# Fitting a minibinder to a bacterial nuclease domain

A lone tryptophan stands out on the surface we are looking at, carried on a helix and sharing the site with glutamines, arginines and a run of small and hydrophobic residues. The target is a PD-(D/E)XK nuclease domain-containing protein from Gammaproteobacteria bacterium AqS3, and our binder is a 91-residue miniprotein.

The target sequence: MNGEGNGNGGPGGDTSSGGKFENKVIRKAIRILRKNGYRFNKTGVKNVHTVMLGEKHVATICRERAFPKYLKCKKIDCRKLLGKEYWPDAVVIHEEQRMLYIIEAKSQTQGGSVDEKLQTCDFKKRQFKVLAKHLQMRNAEYIYVLEEAWFRNKTFYDEVFKYIKWVGCDYHFDEIPLAQMGLYDTQPDS

The starting binder: MAKVTLSDGSEVDATVLPLPDKRAILSVEVAADSPDVPLLAKGQIVTIETDDPDVPNGRYRITRAFRSALAPGEEDDPDVESFFNLWVKKL

Co-folded model of the target and the binder:
Amino acid sequence: MNGEGNGNGGPGGDTSSGGKFENKVIRKAIRILRKNGYRFNKTGVKNVHTVMLGEKHVATICRERAFPKYLKCKKIDCRKLLGKEYWPDAVVIHEEQRMLYIIEAKSQTQGGSVDEKLQTCDFKKRQFKVLAKHLQMRNAEYIYVLEEAWFRNKTFYDEVFKYIKWVGCDYHFDEIPLAQMGLYDTQPDS
Amino acid sequence: MAKVTLSDGSEVDATVLPLPDKRAILSVEVAADSPDVPLLAKGQIVTIETDDPDVPNGRYRITRAFRSALAPGEEDDPDVESFFNLWVKKL
């Protein structure tokens, strides 16, 4: 990788399959929201959109690792503040709740064990809580969206899932948890 | 902002997002060990008072409740806040 790669850990793995799963999950969530009255307006920053319901600016979504660009627009220097930049797959800034939702899509990768990467969520959530405070948000939630076909029914991952919950993070299979995030209730009659 | 009265008469502050069909989303922050926590659950009835013209004042039932994820020991820590997203429908 010859580019100005600030994510220096990126060139060692097969990110193409992760990118496909990530796009599938995020596009599905956006499609559901659009079908249910949400509009997505451009902000002038690529892959950063305001999410509107009627006249209300409900949220801002940073997709395709755009969160660092959003932070720069907010005059937050992530490297100076945290010593490194974080490039989460998507971030939903819920303007009404003042909550930051970090979404990390994970699927099978060829490089390094993905189970080890799932065990870093506690530290990353703490880093995003620092950023949330600088964005005047109440808090941050850190959520994995895991490819069910790879992760479900494998004995080792049962303990990883318990750990994720135990440290105050969350995970879901195949879908972004829109109801949990206060955006749309896919099962409204329960 | 809205003032939400819980079933035991206690009051909490919430943000409110109006939804169609007499529904809304309430976002509530309470101490993680608050006695109010069991009252922020599906099936509970709350009273909403707000200046938002799209959210009628009155009684609502919680139809779904989501609590923020907490690390070990945080649920008993009075200095830790717990955050709830509550889906509600007017009675």

All the structures and binding outcomes here come from computation, and none has been measured.

That tryptophan is the target's W166, and a binder loop rests against it. Binder strands 5 and 6 lie over the target stretch from A179 to D185, while strands 2 and 3 reach toward K56, V58 and R138. Each step alters the working design, meaning the best one so far, and is judged against it. The changes are always in the binder.

## The strands and their neighbouring loops

We begin with V16->M + F83->Y, which ranks about the same as the start. Binder position 16, on strand 2, only grazes the target either way. On strand 6, F83 lies against the target's Q97, M99 and R138, whereas tyrosine keeps M99 and hydrogen bonds to Y101 and E141. Elsewhere, binder D52 loses its salt bridge to K56. Gains and losses may cancel, and we keep the starting design.

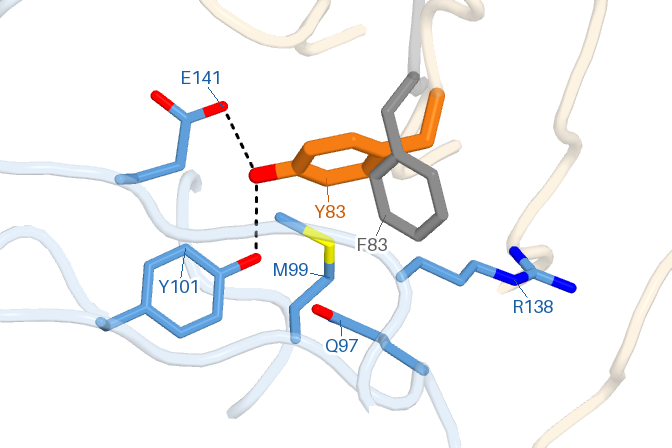
F83->Y near target Q97, M99, Y101, R138 and E141, with the old side chain gray, the new one orange and the target's residues blue. Each close-up shows one of several predicted models, with close polar atoms joined by dashes; some don't hold up in repeat predictions, and the text doesn't count them.

I25->P + T63->L is predicted to be very damaging. The binder's I25, on strand 3, rests on target G182, while T63 on strand 5 has no lasting contact. The variant cannot be placed on the target with confidence. Proline lacks the backbone NH that strand pairing uses, so it is the likelier culprit, though the leucine is not cleared.

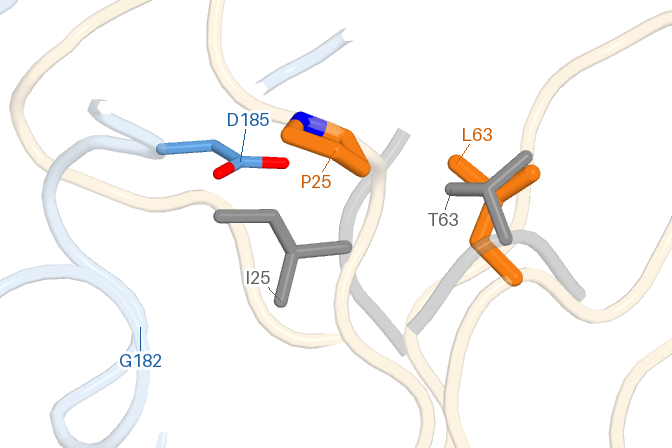
I25->P + T63->L, overlaid on the earlier pose, with target G182 and D185.

The next step, E29->Q + N85->R, ranks far lower. Neutralizing E29 on strand 3 removes its salt bridge to the target's R138. On strand 6, N85 hydrogen bonds to target Q97, Y101 and the backbone of Q180, and arginine keeps these except for Q97. The binder also shifts, slipping off V58 and G182. Perhaps the longer side chain does not fit where asparagine did, but either change could be responsible.

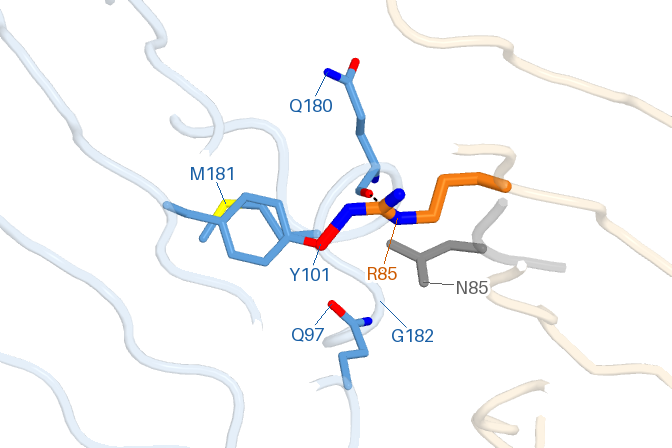
N85->R among target Q97, Y101, Q180, M181 and G182.

K42->R + F66->G is expected to hurt badly, and it yields no reliable model of the complex. Binder K42 is a loop residue without a steady partner, but F66 on strand 5 covers the target's A179 and Q180. Glycine removes that ring and tends to loosen a strand, so suspicion falls mainly there.

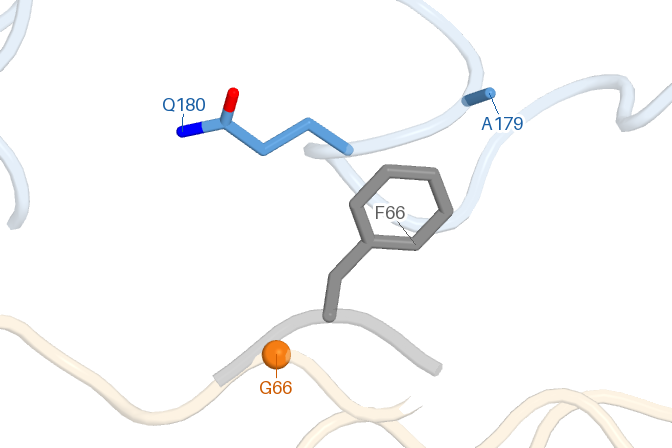
F66->G beside target A179 and Q180.

S68->L, on its own, is predicted to be harmless, with no real gain. In the binder loop after strand 5, serine only brushes target E141, while leucine settles against both E141 and Y101. Evidently that extra contact is not enough, and the working design stays as it is.

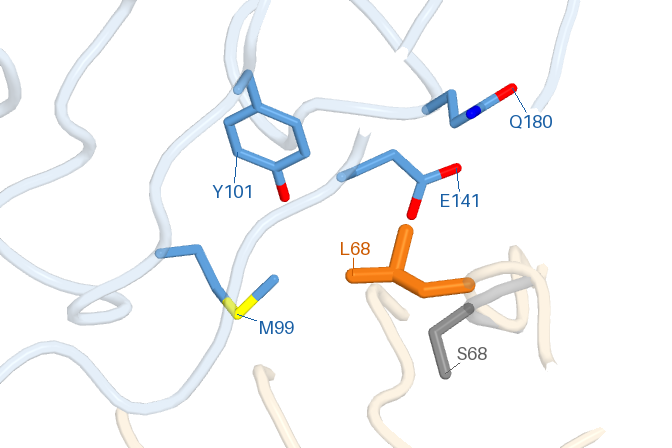
S68->L with target M99, Y101, E141 and Q180.

With S27->E + F83->R, the design ranks far worse, and its position on the target becomes uncertain. Binder S27, on strand 3, sits just within reach of target Q97. Arginine at 83 would replace a ring lying on M99 with a positive charge near R138. That seems a poor match, although the new glutamate may contribute too.

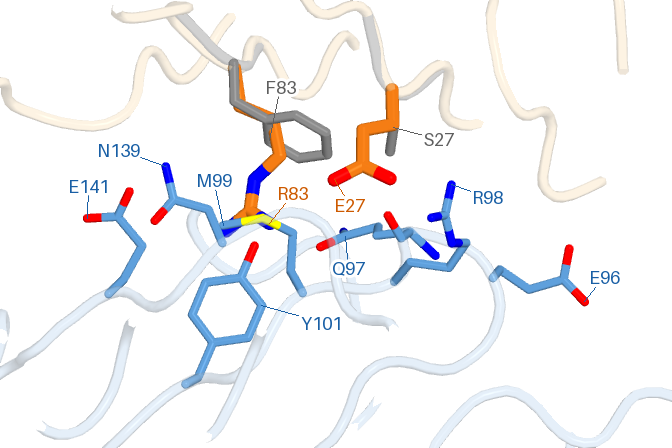
S27->E + F83->R, overlaid on the earlier pose, near target Q97, R98, M99, Y101 and E141.

## The loop beside W166 and the strands that flank it

S68->L + P72->E ranks far better. Leucine again meets the target's Y101 and E141, and now Q180 as well. Binder P72 simply lay against W166, but glutamate keeps that contact and adds a backbone-to-backbone hydrogen bond with it. Removing proline frees an NH and relaxes the loop, which plausibly allows this bond.

Since leucine alone made little difference, the gain points to position 72, by itself or in cooperation with 68. It comes despite the loss of the salt bridge from binder D52 to K56. Both changes enter the working design.

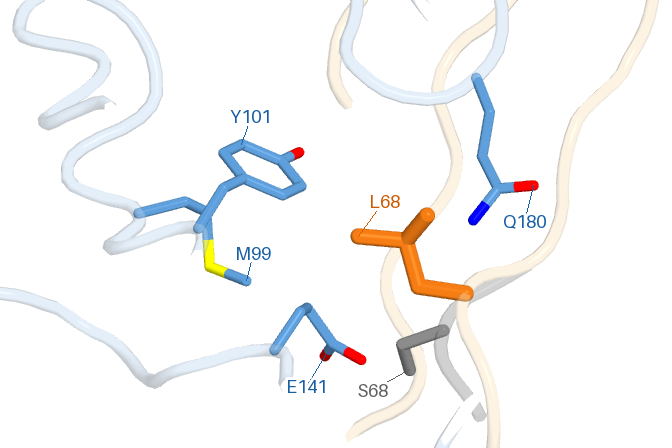
S68->L, from the pair with P72->E, near target M99, Y101, E141 and Q180.

S27->K + F66->S is predicted to be very harmful, leaving no trustworthy pose. Serine at 66 takes the binder's ring away from target A179 and Q180. Lysine at 27 brings a positive charge toward the target's R98 and R138. Both are plausible problems, and this step cannot separate them.

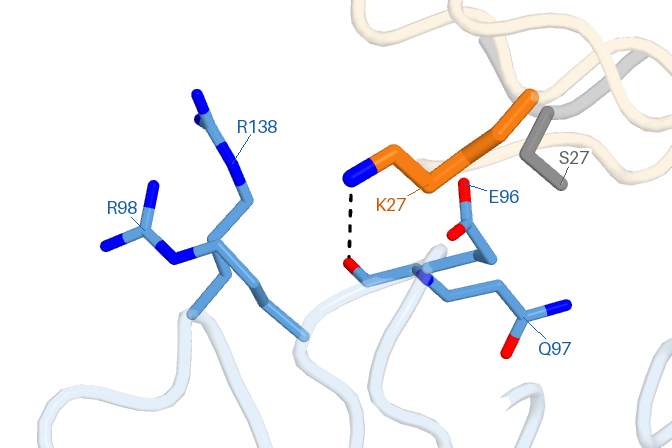
S27->K near target E96, Q97, R98 and R138.

Back in the loop, A69->D + E72->V ranks much lower. Binder A69 fits against target G168, whereas aspartate makes only glancing contact with G168 and K125. Valine at 72 preserves both the contact and the backbone bond with W166. My inference is that a charged group fits badly in alanine's place, but the glutamate at 72 may also matter in ways the contacts miss.

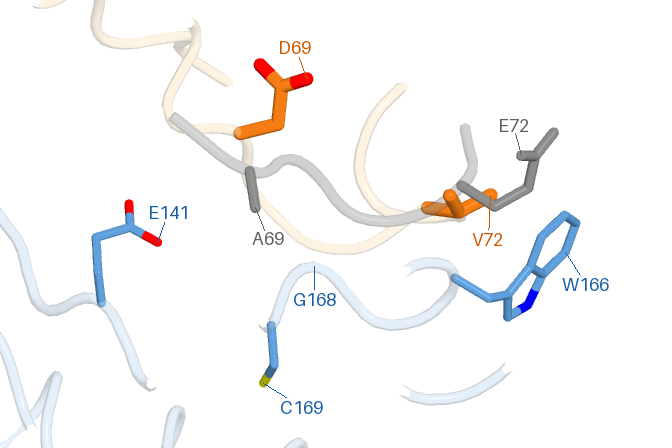
A69->D + E72->V with target E141, W166, G168 and C169.

F66->L + L70->F is expected to hurt a great deal. Leucine at 66 still reaches the target's A179 and Q180, and loop position 70 only skims K165 and G168 with either side chain. Small rearrangements occur elsewhere, but the contacts do not explain so large a drop. A branched leucine may be a poor substitute for a flat ring, or the added bulk at 70 may disturb the loop.

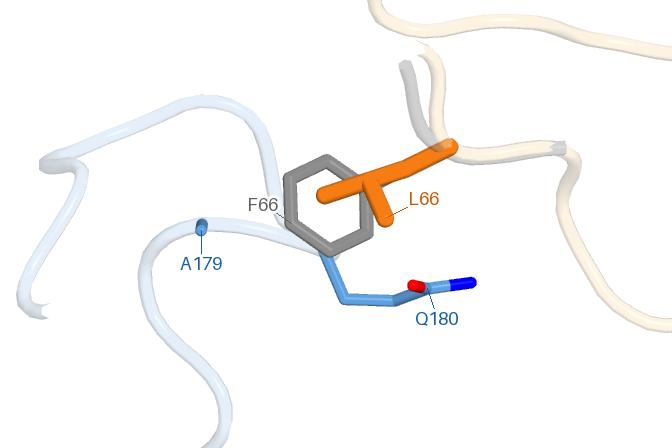
F66->L against target A179 and Q180.

E29->Q + R64->W ranks worse. Binder R64, on strand 5, forms a salt bridge with target D185 and a hydrogen bond to the backbone of Q187. Tryptophan trades these for contact with A179 and P188, while glutamine at 29 again gives up the bridge to R138. The new packing apparently cannot repay the lost charge pairing, though we cannot say which loss matters more.

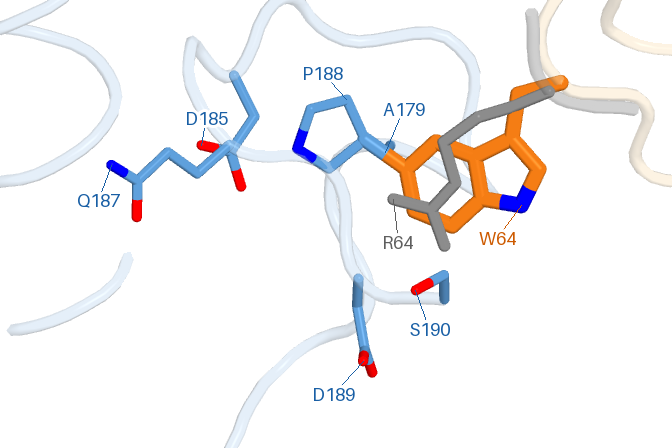
R64->W with target A179, D185, Q187, P188 and D189.

## The Q97 and A179 patches and their surroundings

T15->R is predicted to be advantageous. On binder strand 2, threonine hardly reaches target E96, but arginine extends along Q97 and R98. Binder S27 now lies against Q97 and hydrogen bonds to R138, and the backbone of A69 bonds to E141, although F83 leaves Q97. Notice that the new positive charge sits close to the target's R98 and R138. The closer fit presumably outweighs that repulsion, and R15 is carried forward.

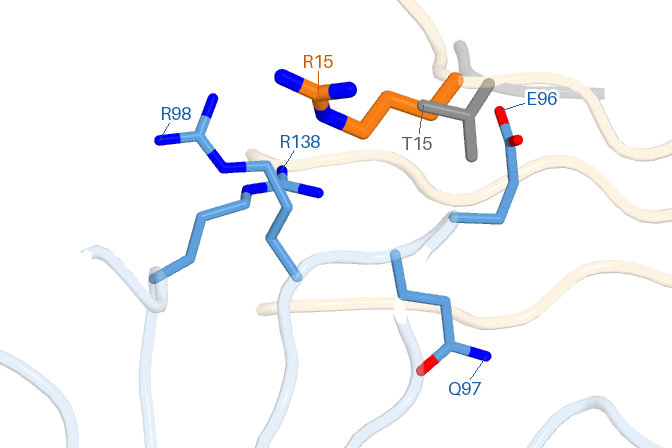
T15->R beside target E96, Q97, R98 and R138.

I25->V + F66->E ranks far lower, and no dependable pose emerges. Valine shortens the binder side chain that rests on target G182. Glutamate puts a charge where the ring covered A179 and Q180, and burying it would be costly. That looks like the harsher change, though neither is tested alone.

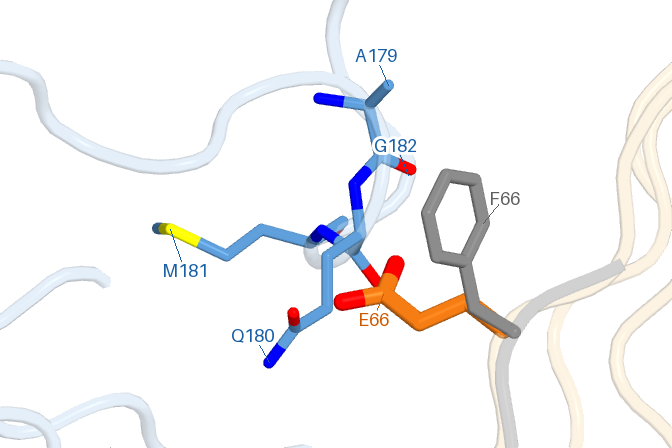
F66->E, overlaid on the earlier pose, with target A179, Q180, M181 and G182.

E81->R + W87->H ranks higher. Both are on binder strand 6, where position 81 has no steady contact before or after. W87 spreads across the target's A179 and G182 through D185. Histidine keeps only A179 and D185, including the hydrogen bond to the A179 backbone.

Meanwhile, binder I25 reaches L183, N85 reaches G182 and R15 meets R138. The smaller ring may let its neighbours settle closer, but the charge reversal at 81 could also act from a distance. The working design takes both changes.

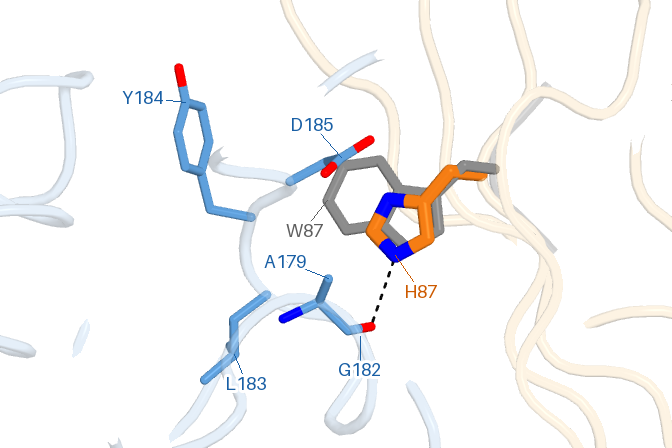
W87->H with target A179, G182, L183, Y184 and D185.

L70->F, now tried alone, is expected to hurt. Either binder side chain merely brushes target K165 and G168. Binder K89 gains a salt bridge to D189 and R15 loses touch with R138, which offers no clear explanation. This change may therefore account for part of the earlier drop with F66->L, and we keep leucine at 70.

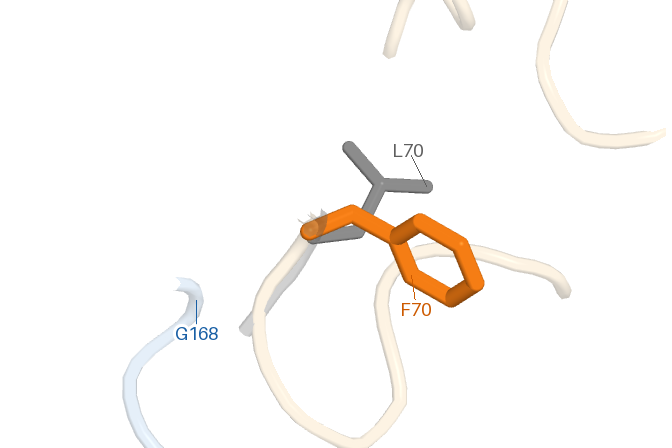
L70->F beside target G168.

F83->Y, also by itself, is predicted to be tolerated, ranking level with the working design. Both rings lie against the target's M99, R138 and N139, and the hydroxyl finds no hydrogen bond this time. Binder R15 swaps its contact with R138 for a bond to the E96 backbone. The ring seems to be what counts, and phenylalanine stays.

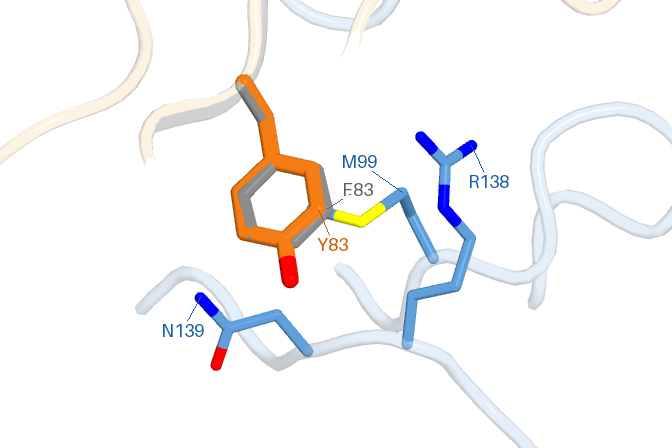
F83->Y with target M99, R138 and N139.

## The whole interface

The best design overall carries T15->R + S68->L + P72->E + E81->R + W87->H. It ranks far better than the start, and its predicted interface is confident.

Its sequence: MAKVTLSDGSEVDARVLPLPDKRAILSVEVAADSPDVPLLAKGQIVTIETDDPDVPNGRYRITRAFRLALAEGEEDDPDVRSFFNLHVKKL

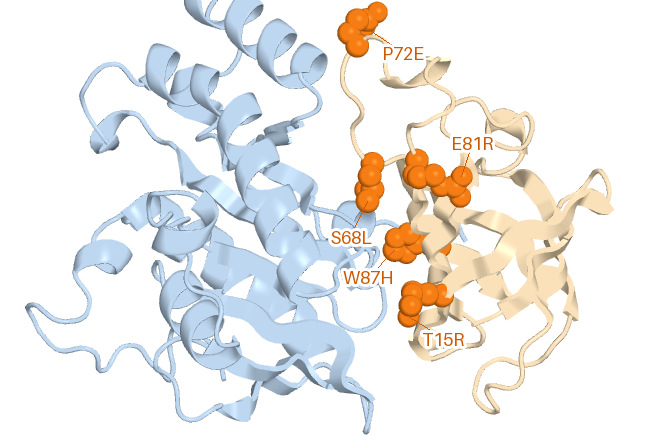
The final complex, with the target pale blue, the binder pale orange and the side chains that differ from the start as orange spheres.

So what does this target want? The predictions favor a binder loop whose backbone can hydrogen bond to W166, with glutamate in place of proline at 72, accompanied by leucine at 68 against Y101 and E141. They also favor a small residue at 69 and leucine over phenylalanine at 70.

On the strands, they favor phenylalanine at binder position 66, over A179 and Q180, and an aromatic ring at 83, on M99. Every replacement of F66 ranks far lower, although each comes with a second change. The preferred designs keep isoleucine at 25, a small serine at 27 and asparagine at 85 for its hydrogen bonds, along with the salt bridges from binder E29 to target R138 and from binder R64 to target D185. Arginine at 15 is predicted to help by reaching Q97 and R98, and histidine at 87, together with arginine at 81, ranks above the original pair.

The predictions argue against proline in strand 3, new charges at 27, 66, 69, 83 or 85, and breaking those salt bridges, with the caution that all of this rests on paired changes. They also warn against choosing a side chain only because it touches more of the target.